Fitting a nanobody to the helices and loops of an archaeal acylphosphatase

This site on an archaeal acylphosphatase poses a problem of mixed chemistry. Its helices set greasy side chains among charged and polar ones, and a neighbouring loop exposes backbone groups that can form hydrogen bonds. A binder must cover the hydrocarbon without stranding polar atoms that were content in water.

The target's sequence is: MPAVKITVHGIVQGVGYRALVAEIAKQFGIKGYIENMPDGSVEILAIGKKSKIEEFLKLINVDTKHGPQVHKIDSHAEEETDSYDTFEIS

The starting binder, a nanobody of 121 residues, is: QVQLQESGGGLVQAGGSLRLSCTYSGQTERIVLLGWFRQAPGKERETVATISPADGNIQYADAVKGRFTISRDNAKDTVYLEMNSLKPEDTAVYYCASLARRPTGKMRVNWGQGTQVTVSS

Residues are numbered sequentially along each chain, not by an antibody scheme. All structures and binding outcomes here are computed predictions, not experimental measurements.

Each round makes a pair of mutations in the nanobody and compares the result with the running best, initially the starting design. The nanobody's binding loops are called CDR1, CDR2 and CDR3.

Round 1 puts glutamine in place of Leu99 and tryptophan in place of Met107, and the model finds the variant far less likely to bind. In the starting CDR3, Leu99 rests against the target's Ile24, while Met107 lies along its Leu59, Asn61 and Val62. The variant cannot be placed reliably, so a polar amide in a greasy spot and a crowded ring are only possible explanations.

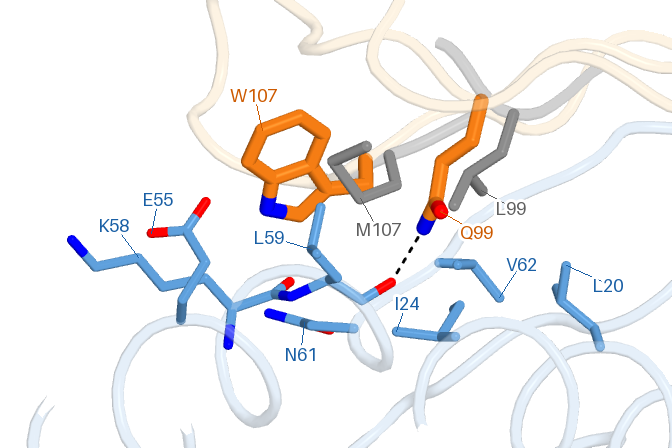
Tryptophan in place of Met107 and glutamine in place of Leu99 near the target's Ile24, Leu59 and Val62, with old side chains gray, new ones orange and target residues blue. These views use one predicted model apiece and draw its polar contacts as dashes; the text goes by what most predictions agree on, which may be fewer bonds.

With glutamine in place of Asn57 and phenylalanine in place of Met107, round 2 is also much less likely to bind, by the model. Asn57 in CDR2 hydrogen-bonds to the target's Gln27, and a longer amide could overshoot. Again no dependable complex emerges, and again a ring occupies position 107.

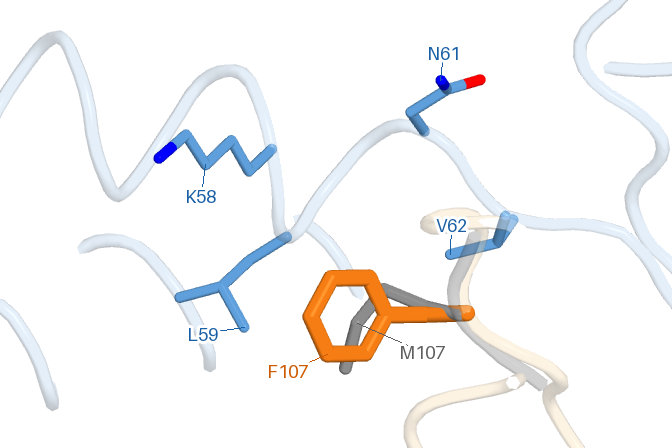
Phenylalanine in place of Met107, beside the target's Leu59, Asn61 and Val62.

Round 3 tries phenylalanine in place of Leu33 and proline in place of Thr50, making predicted binding less likely. The CDR1 ring extends leucine's contact with the target's Glu23 and Gln27 to Leu20 and Ile24. Proline, however, loses threonine's hydrogen bonds to Glu23 and Gln27, and the nanobody's Asn57 also releases Gln27. The added packing apparently cannot repay these losses.

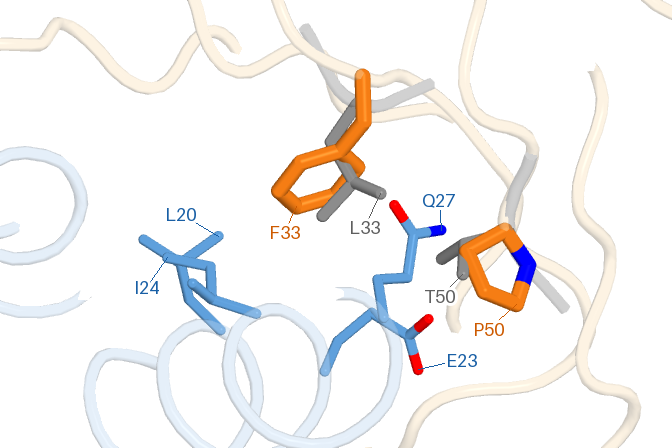
Phenylalanine in place of Leu33 and proline in place of Thr50, with the target's Leu20, Glu23, Ile24 and Gln27.

In round 4, alanine in place of Val32 and valine in place of Leu33 leave the design less likely to bind, by the model. Position 32 loses a faint touch on the target's Phe28, and position 33 no longer reaches its Glu23. Hydrogen bonds appear elsewhere, but the shorter side chains probably underfill the interface.

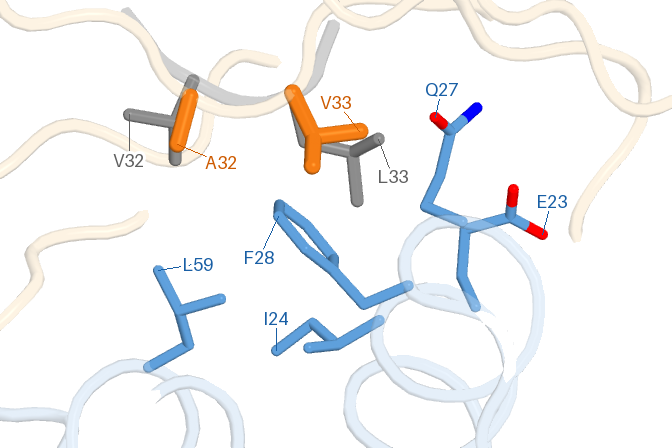
Valine in place of Leu33 and alanine in place of Val32, facing the target's Glu23, Gln27, Phe28 and Leu59.

Round 5 brings tyrosine in place of Asn57 and serine in place of Leu99, and binding becomes far less likely in the model. No trustworthy arrangement is found. Serine offers little hydrocarbon to the target's Ile24, and tyrosine may be too large to reproduce asparagine's bonds to its Gln27.

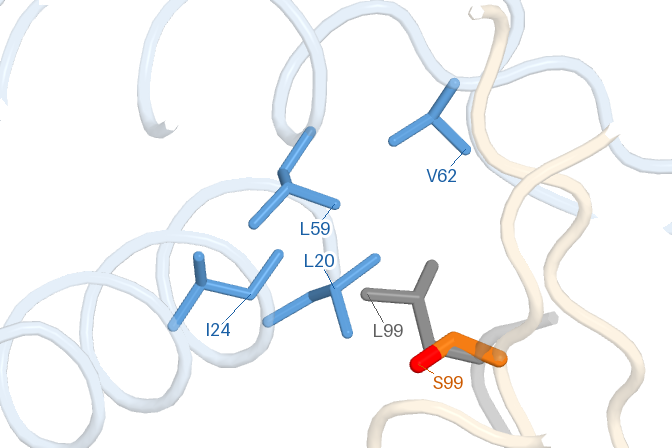
Serine in place of Leu99, near the target's Leu20, Ile24, Leu59 and Val62.

Lysine in place of Thr50 and arginine in place of Lys106 make round 6 much less likely to bind, by the model. Thr50 sits close against the target's Glu23 and Gln27, perhaps too close to admit lysine, while Lys106 lies on its Asn61 and Asp63. With the variant's placement uncertain, the contacts cannot settle the cause.

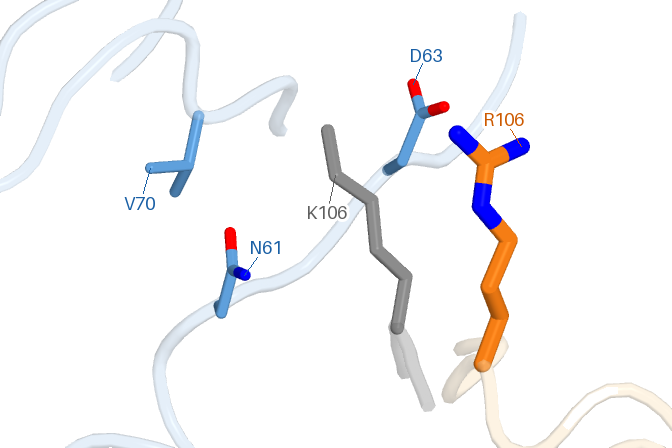
Arginine in place of Lys106, laid onto the earlier design's pose beside the target's Asn61, Asp63 and Val70.

Round 7, with proline in place of Ser52 and histidine in place of Arg101, is less likely to bind according to the model. Arginine's salt bridge to the target's Glu55 disappears, and histidine, shorter and mostly uncharged, finds no lasting partner. Proline only grazes the target's Gln27, as serine did, but the nanobody's Thr50 loses a hydrogen bond to it.

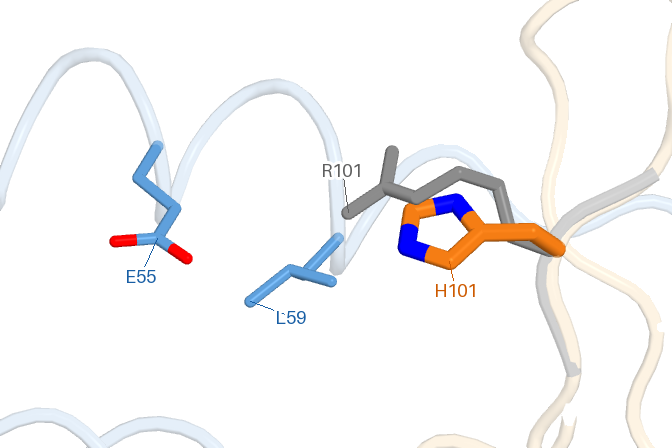
Histidine in place of Arg101, with the target's Glu55 and Leu59.

For round 8, threonine in place of Val32 and tryptophan in place of Lys106 give a design the model considers far less likely to bind. It has no well-defined position on the target. Threonine brings a hydroxyl near the target's greasy Phe28 and Leu59, and tryptophan may fit poorly along its Asn61 and Asp63.

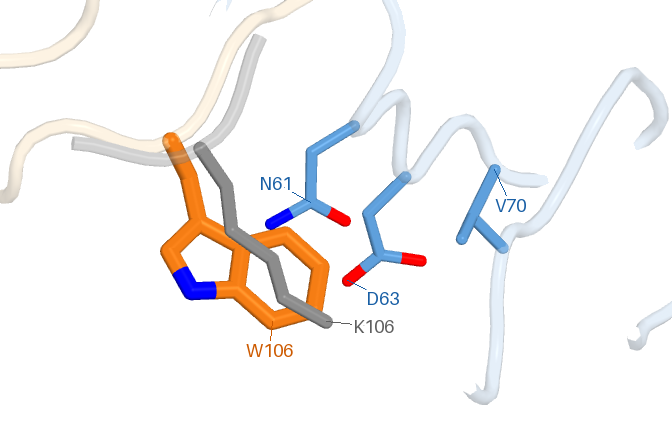
Tryptophan in place of Lys106, laid onto the earlier design's pose near the target's Asn61, Asp63 and Val70.

Round 9 introduces tyrosine in place of Leu33 and phenylalanine in place of Val109, and predicted binding is again much less likely. Val109 nestles among the target's Leu20, Val62 and Thr64, where a rigid ring may not fit. Tyrosine could also crowd the target's Glu23 and Gln27, but no reliable structure is available to tell.

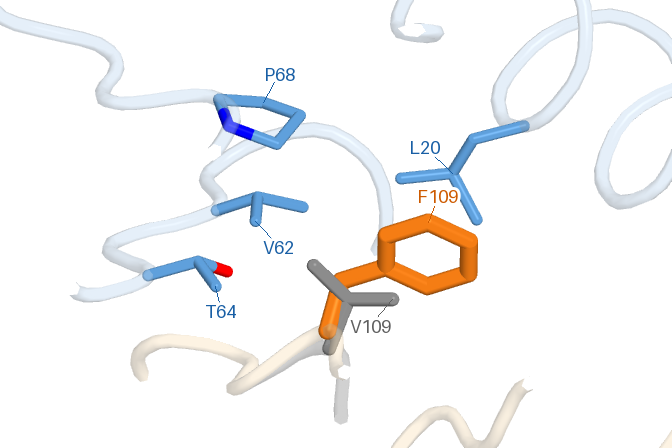
Phenylalanine in place of Val109, among the target's Leu20, Val62, Thr64 and Pro68.

With alanine in place of Met107 and leucine in place of Val109, round 10 is more likely to bind, by the model. Alanine gives up packing against the target's Asn61 and Val62 but keeps Leu59 and the backbone hydrogen bonds to Asn61 and Asp63. Leucine retains valine's contacts, reaches the target's Pro68 and adds a backbone bond to Asp63. The nanobody's Val32 and Leu99 now also rest on Leu59. Redistributing bulk seems to seat CDR3 more closely, and both mutations enter the running best.

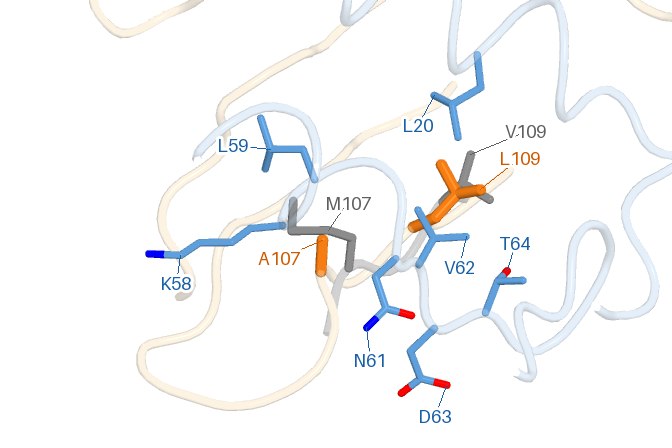
Alanine in place of Met107 and leucine in place of Val109, against the target's Leu20, Leu59, Val62 and Asp63.

Round 11 adds leucine in place of Ser52 and asparagine in place of Gln59, and the model rates the design more likely to bind. Where serine merely brushed the target's Gln27, leucine covers it and Phe28. Asparagine keeps glutamine's contact with Gln27 and gains a hydrogen bond to the target's Glu23. Either gain could matter, and both mutations are carried forward.

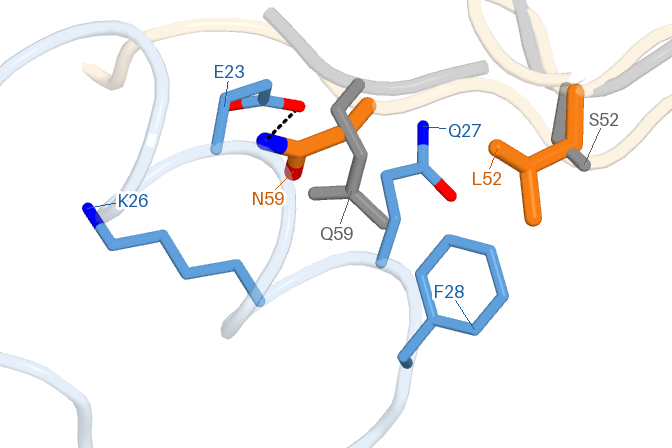
Asparagine in place of Gln59 and leucine in place of Ser52, with the target's Glu23, Gln27 and Phe28.

Glutamine in place of Asn59 and arginine in place of Lys106 make round 12 less likely to bind than the running best, by the model. Arginine gains hydrogen bonds to the target's Asn61 and the backbone of Val62, though it stops packing against Val62. Glutamine forfeits the bond to the target's Glu23, and the nanobody's Leu52 leaves Phe28. Extra hydrogen bonds in one place do not guarantee a better whole.

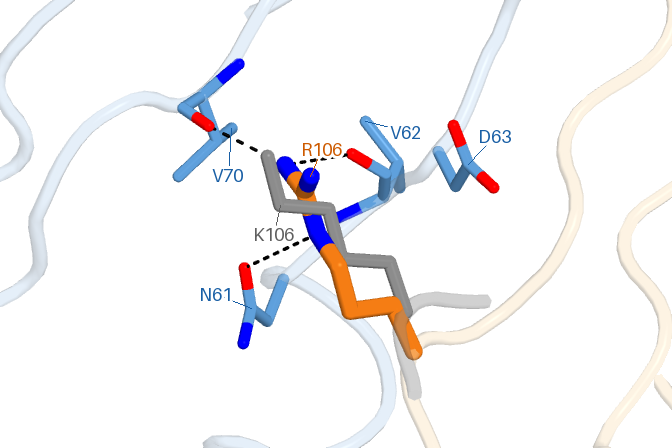
Arginine in place of Lys106, beside the target's Asn61, Val62, Asp63 and Val70.

In round 13, valine in place of Asn57 and glutamate in place of Asn59 make binding far less likely in the model. Valine's side chain cannot hydrogen-bond to the target's Gln27, and glutamate loses contact with its Glu23, plausibly through charge repulsion. The nanobody's Leu52 again slips off Phe28.

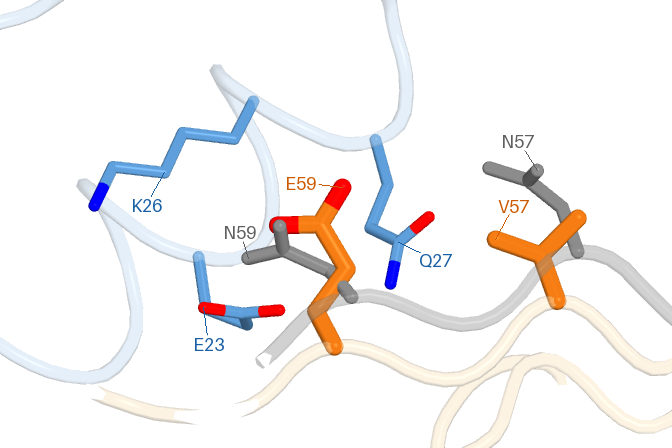
Glutamate in place of Asn59 and valine in place of Asn57, near the target's Glu23, Lys26 and Gln27.

Round 14 puts glycine in place of Thr50 and valine in place of Pro53, and the result is more likely to bind, by the model. Glycine trades threonine's side-chain bonds to the target's Glu23 and Gln27 for a backbone bond to Gln27. The nanobody's Asn57 regains a backbone bond to Gln27, lost in round 10, while its Asn59 releases Glu23. Position 53 has no steady target contact before or after. The contacts do not fully explain the gain, though CDR2 may settle more comfortably. Both mutations join the running best.

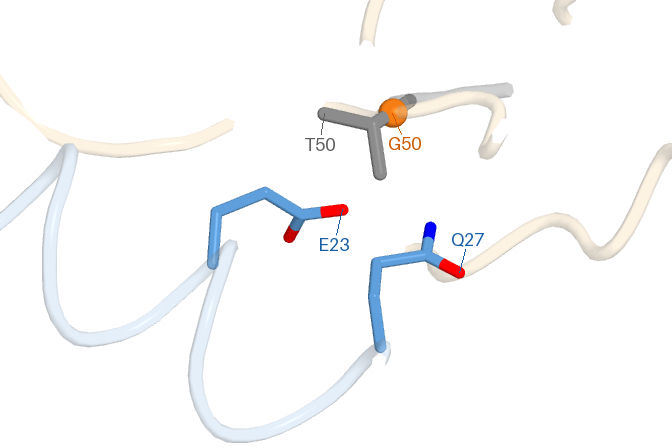
Glycine in place of Thr50, next to the target's Glu23 and Gln27.

With asparagine in place of Arg30 and proline in place of Lys106, round 15 is about as likely to bind as before, by the model. Neither residue at position 30 engages the target consistently. Proline keeps lysine's packing on the target's Asn61, Val62 and Asp63 but loses a hydrogen bond to the backbone of Val70, suggesting that this bond and the charge are dispensable. The running best stands.

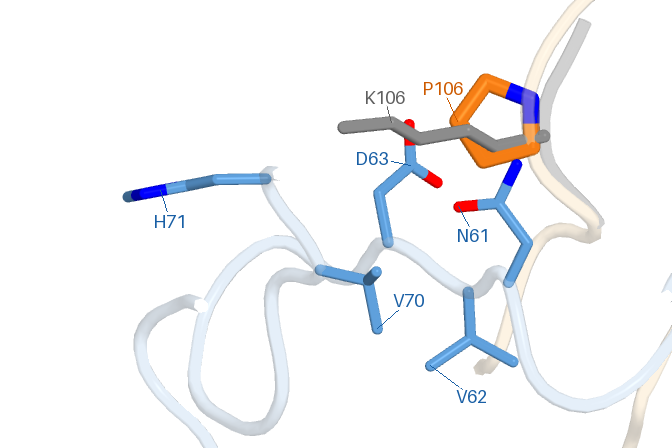
Proline in place of Lys106, along the target's Asn61, Val62, Asp63 and Val70.

Round 16 tries tyrosine in place of Asn59 and asparagine in place of Arg101, and the model judges it less likely to bind. Tyrosine lies across the target's Glu23, Lys26 and Gln27, which Asn59 only skimmed. But the salt bridge to the target's Glu55 goes, as in round 7, and the nanobody's Leu52 and Asn57 loosen their hold on Gln27. These losses seem to outweigh the new packing.

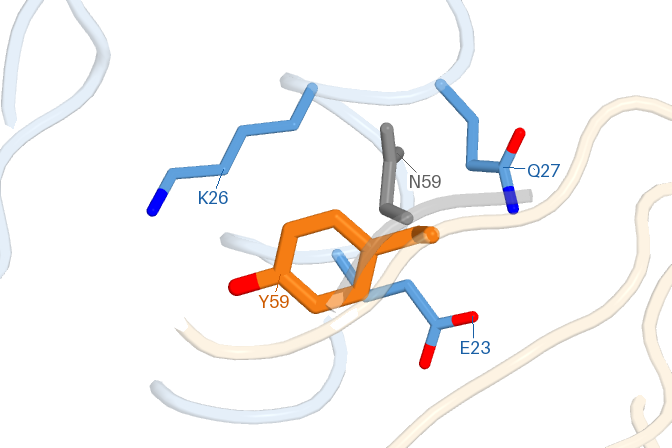
Tyrosine in place of Asn59, facing the target's Glu23, Lys26 and Gln27.

The best design overall comes from round 14 and carries the new residues Gly50, Leu52, Val53, Asn59, Ala107 and Leu109. Its interface is modelled with confidence, and it is predicted to be far more likely to bind than the starting nanobody.

Its sequence is: QVQLQESGGGLVQAGGSLRLSCTYSGQTERIVLLGWFRQAPGKERETVAGILVADGNINYADAVKGRFTISRDNAKDTVYLEMNSLKPEDTAVYYCASLARRPTGKARLNWGQGTQVTVSS

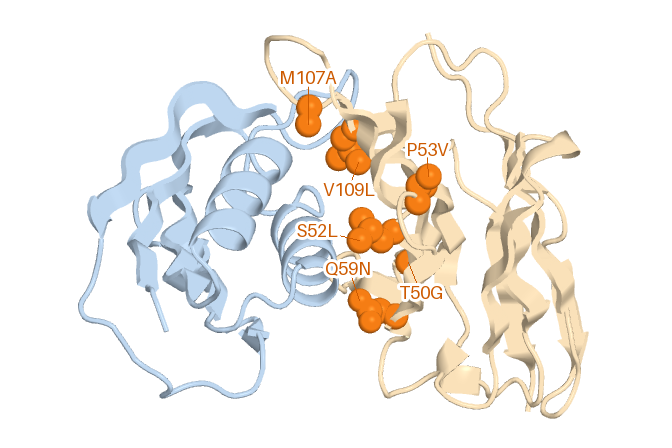
The whole final complex, with the target pale blue, the binder pale orange and side chains that differ from the start as orange spheres.

Since the mutations came in pairs, the preferences at single positions remain inferences. The predictions favor aliphatic side chains at nanobody positions 32, 33, 99 and 109, covering the target's Leu20, Ile24, Leu59 and Pro68. A small residue at 107 alongside leucine at 109 suits backbone pairing with the target's Asn61 and Asp63. Around the target's Gln27 and Phe28, they favor the nanobody's Gly50, Leu52 and hydrogen-bonding Asn57, with a short, neutral amide at 59.

The nanobody's Arg101 is worth keeping for its salt bridge to the target's Glu55. The framework, never varied, also contributes: its Glu44 pairs with the target's Arg18, and its Phe37 and Thr47 meet Ala19. The predictions argue against aromatic rings at nanobody positions 33, 106, 107 and 109, polar residues at 99, proline or lysine at 50, and an acid facing the target's Glu23.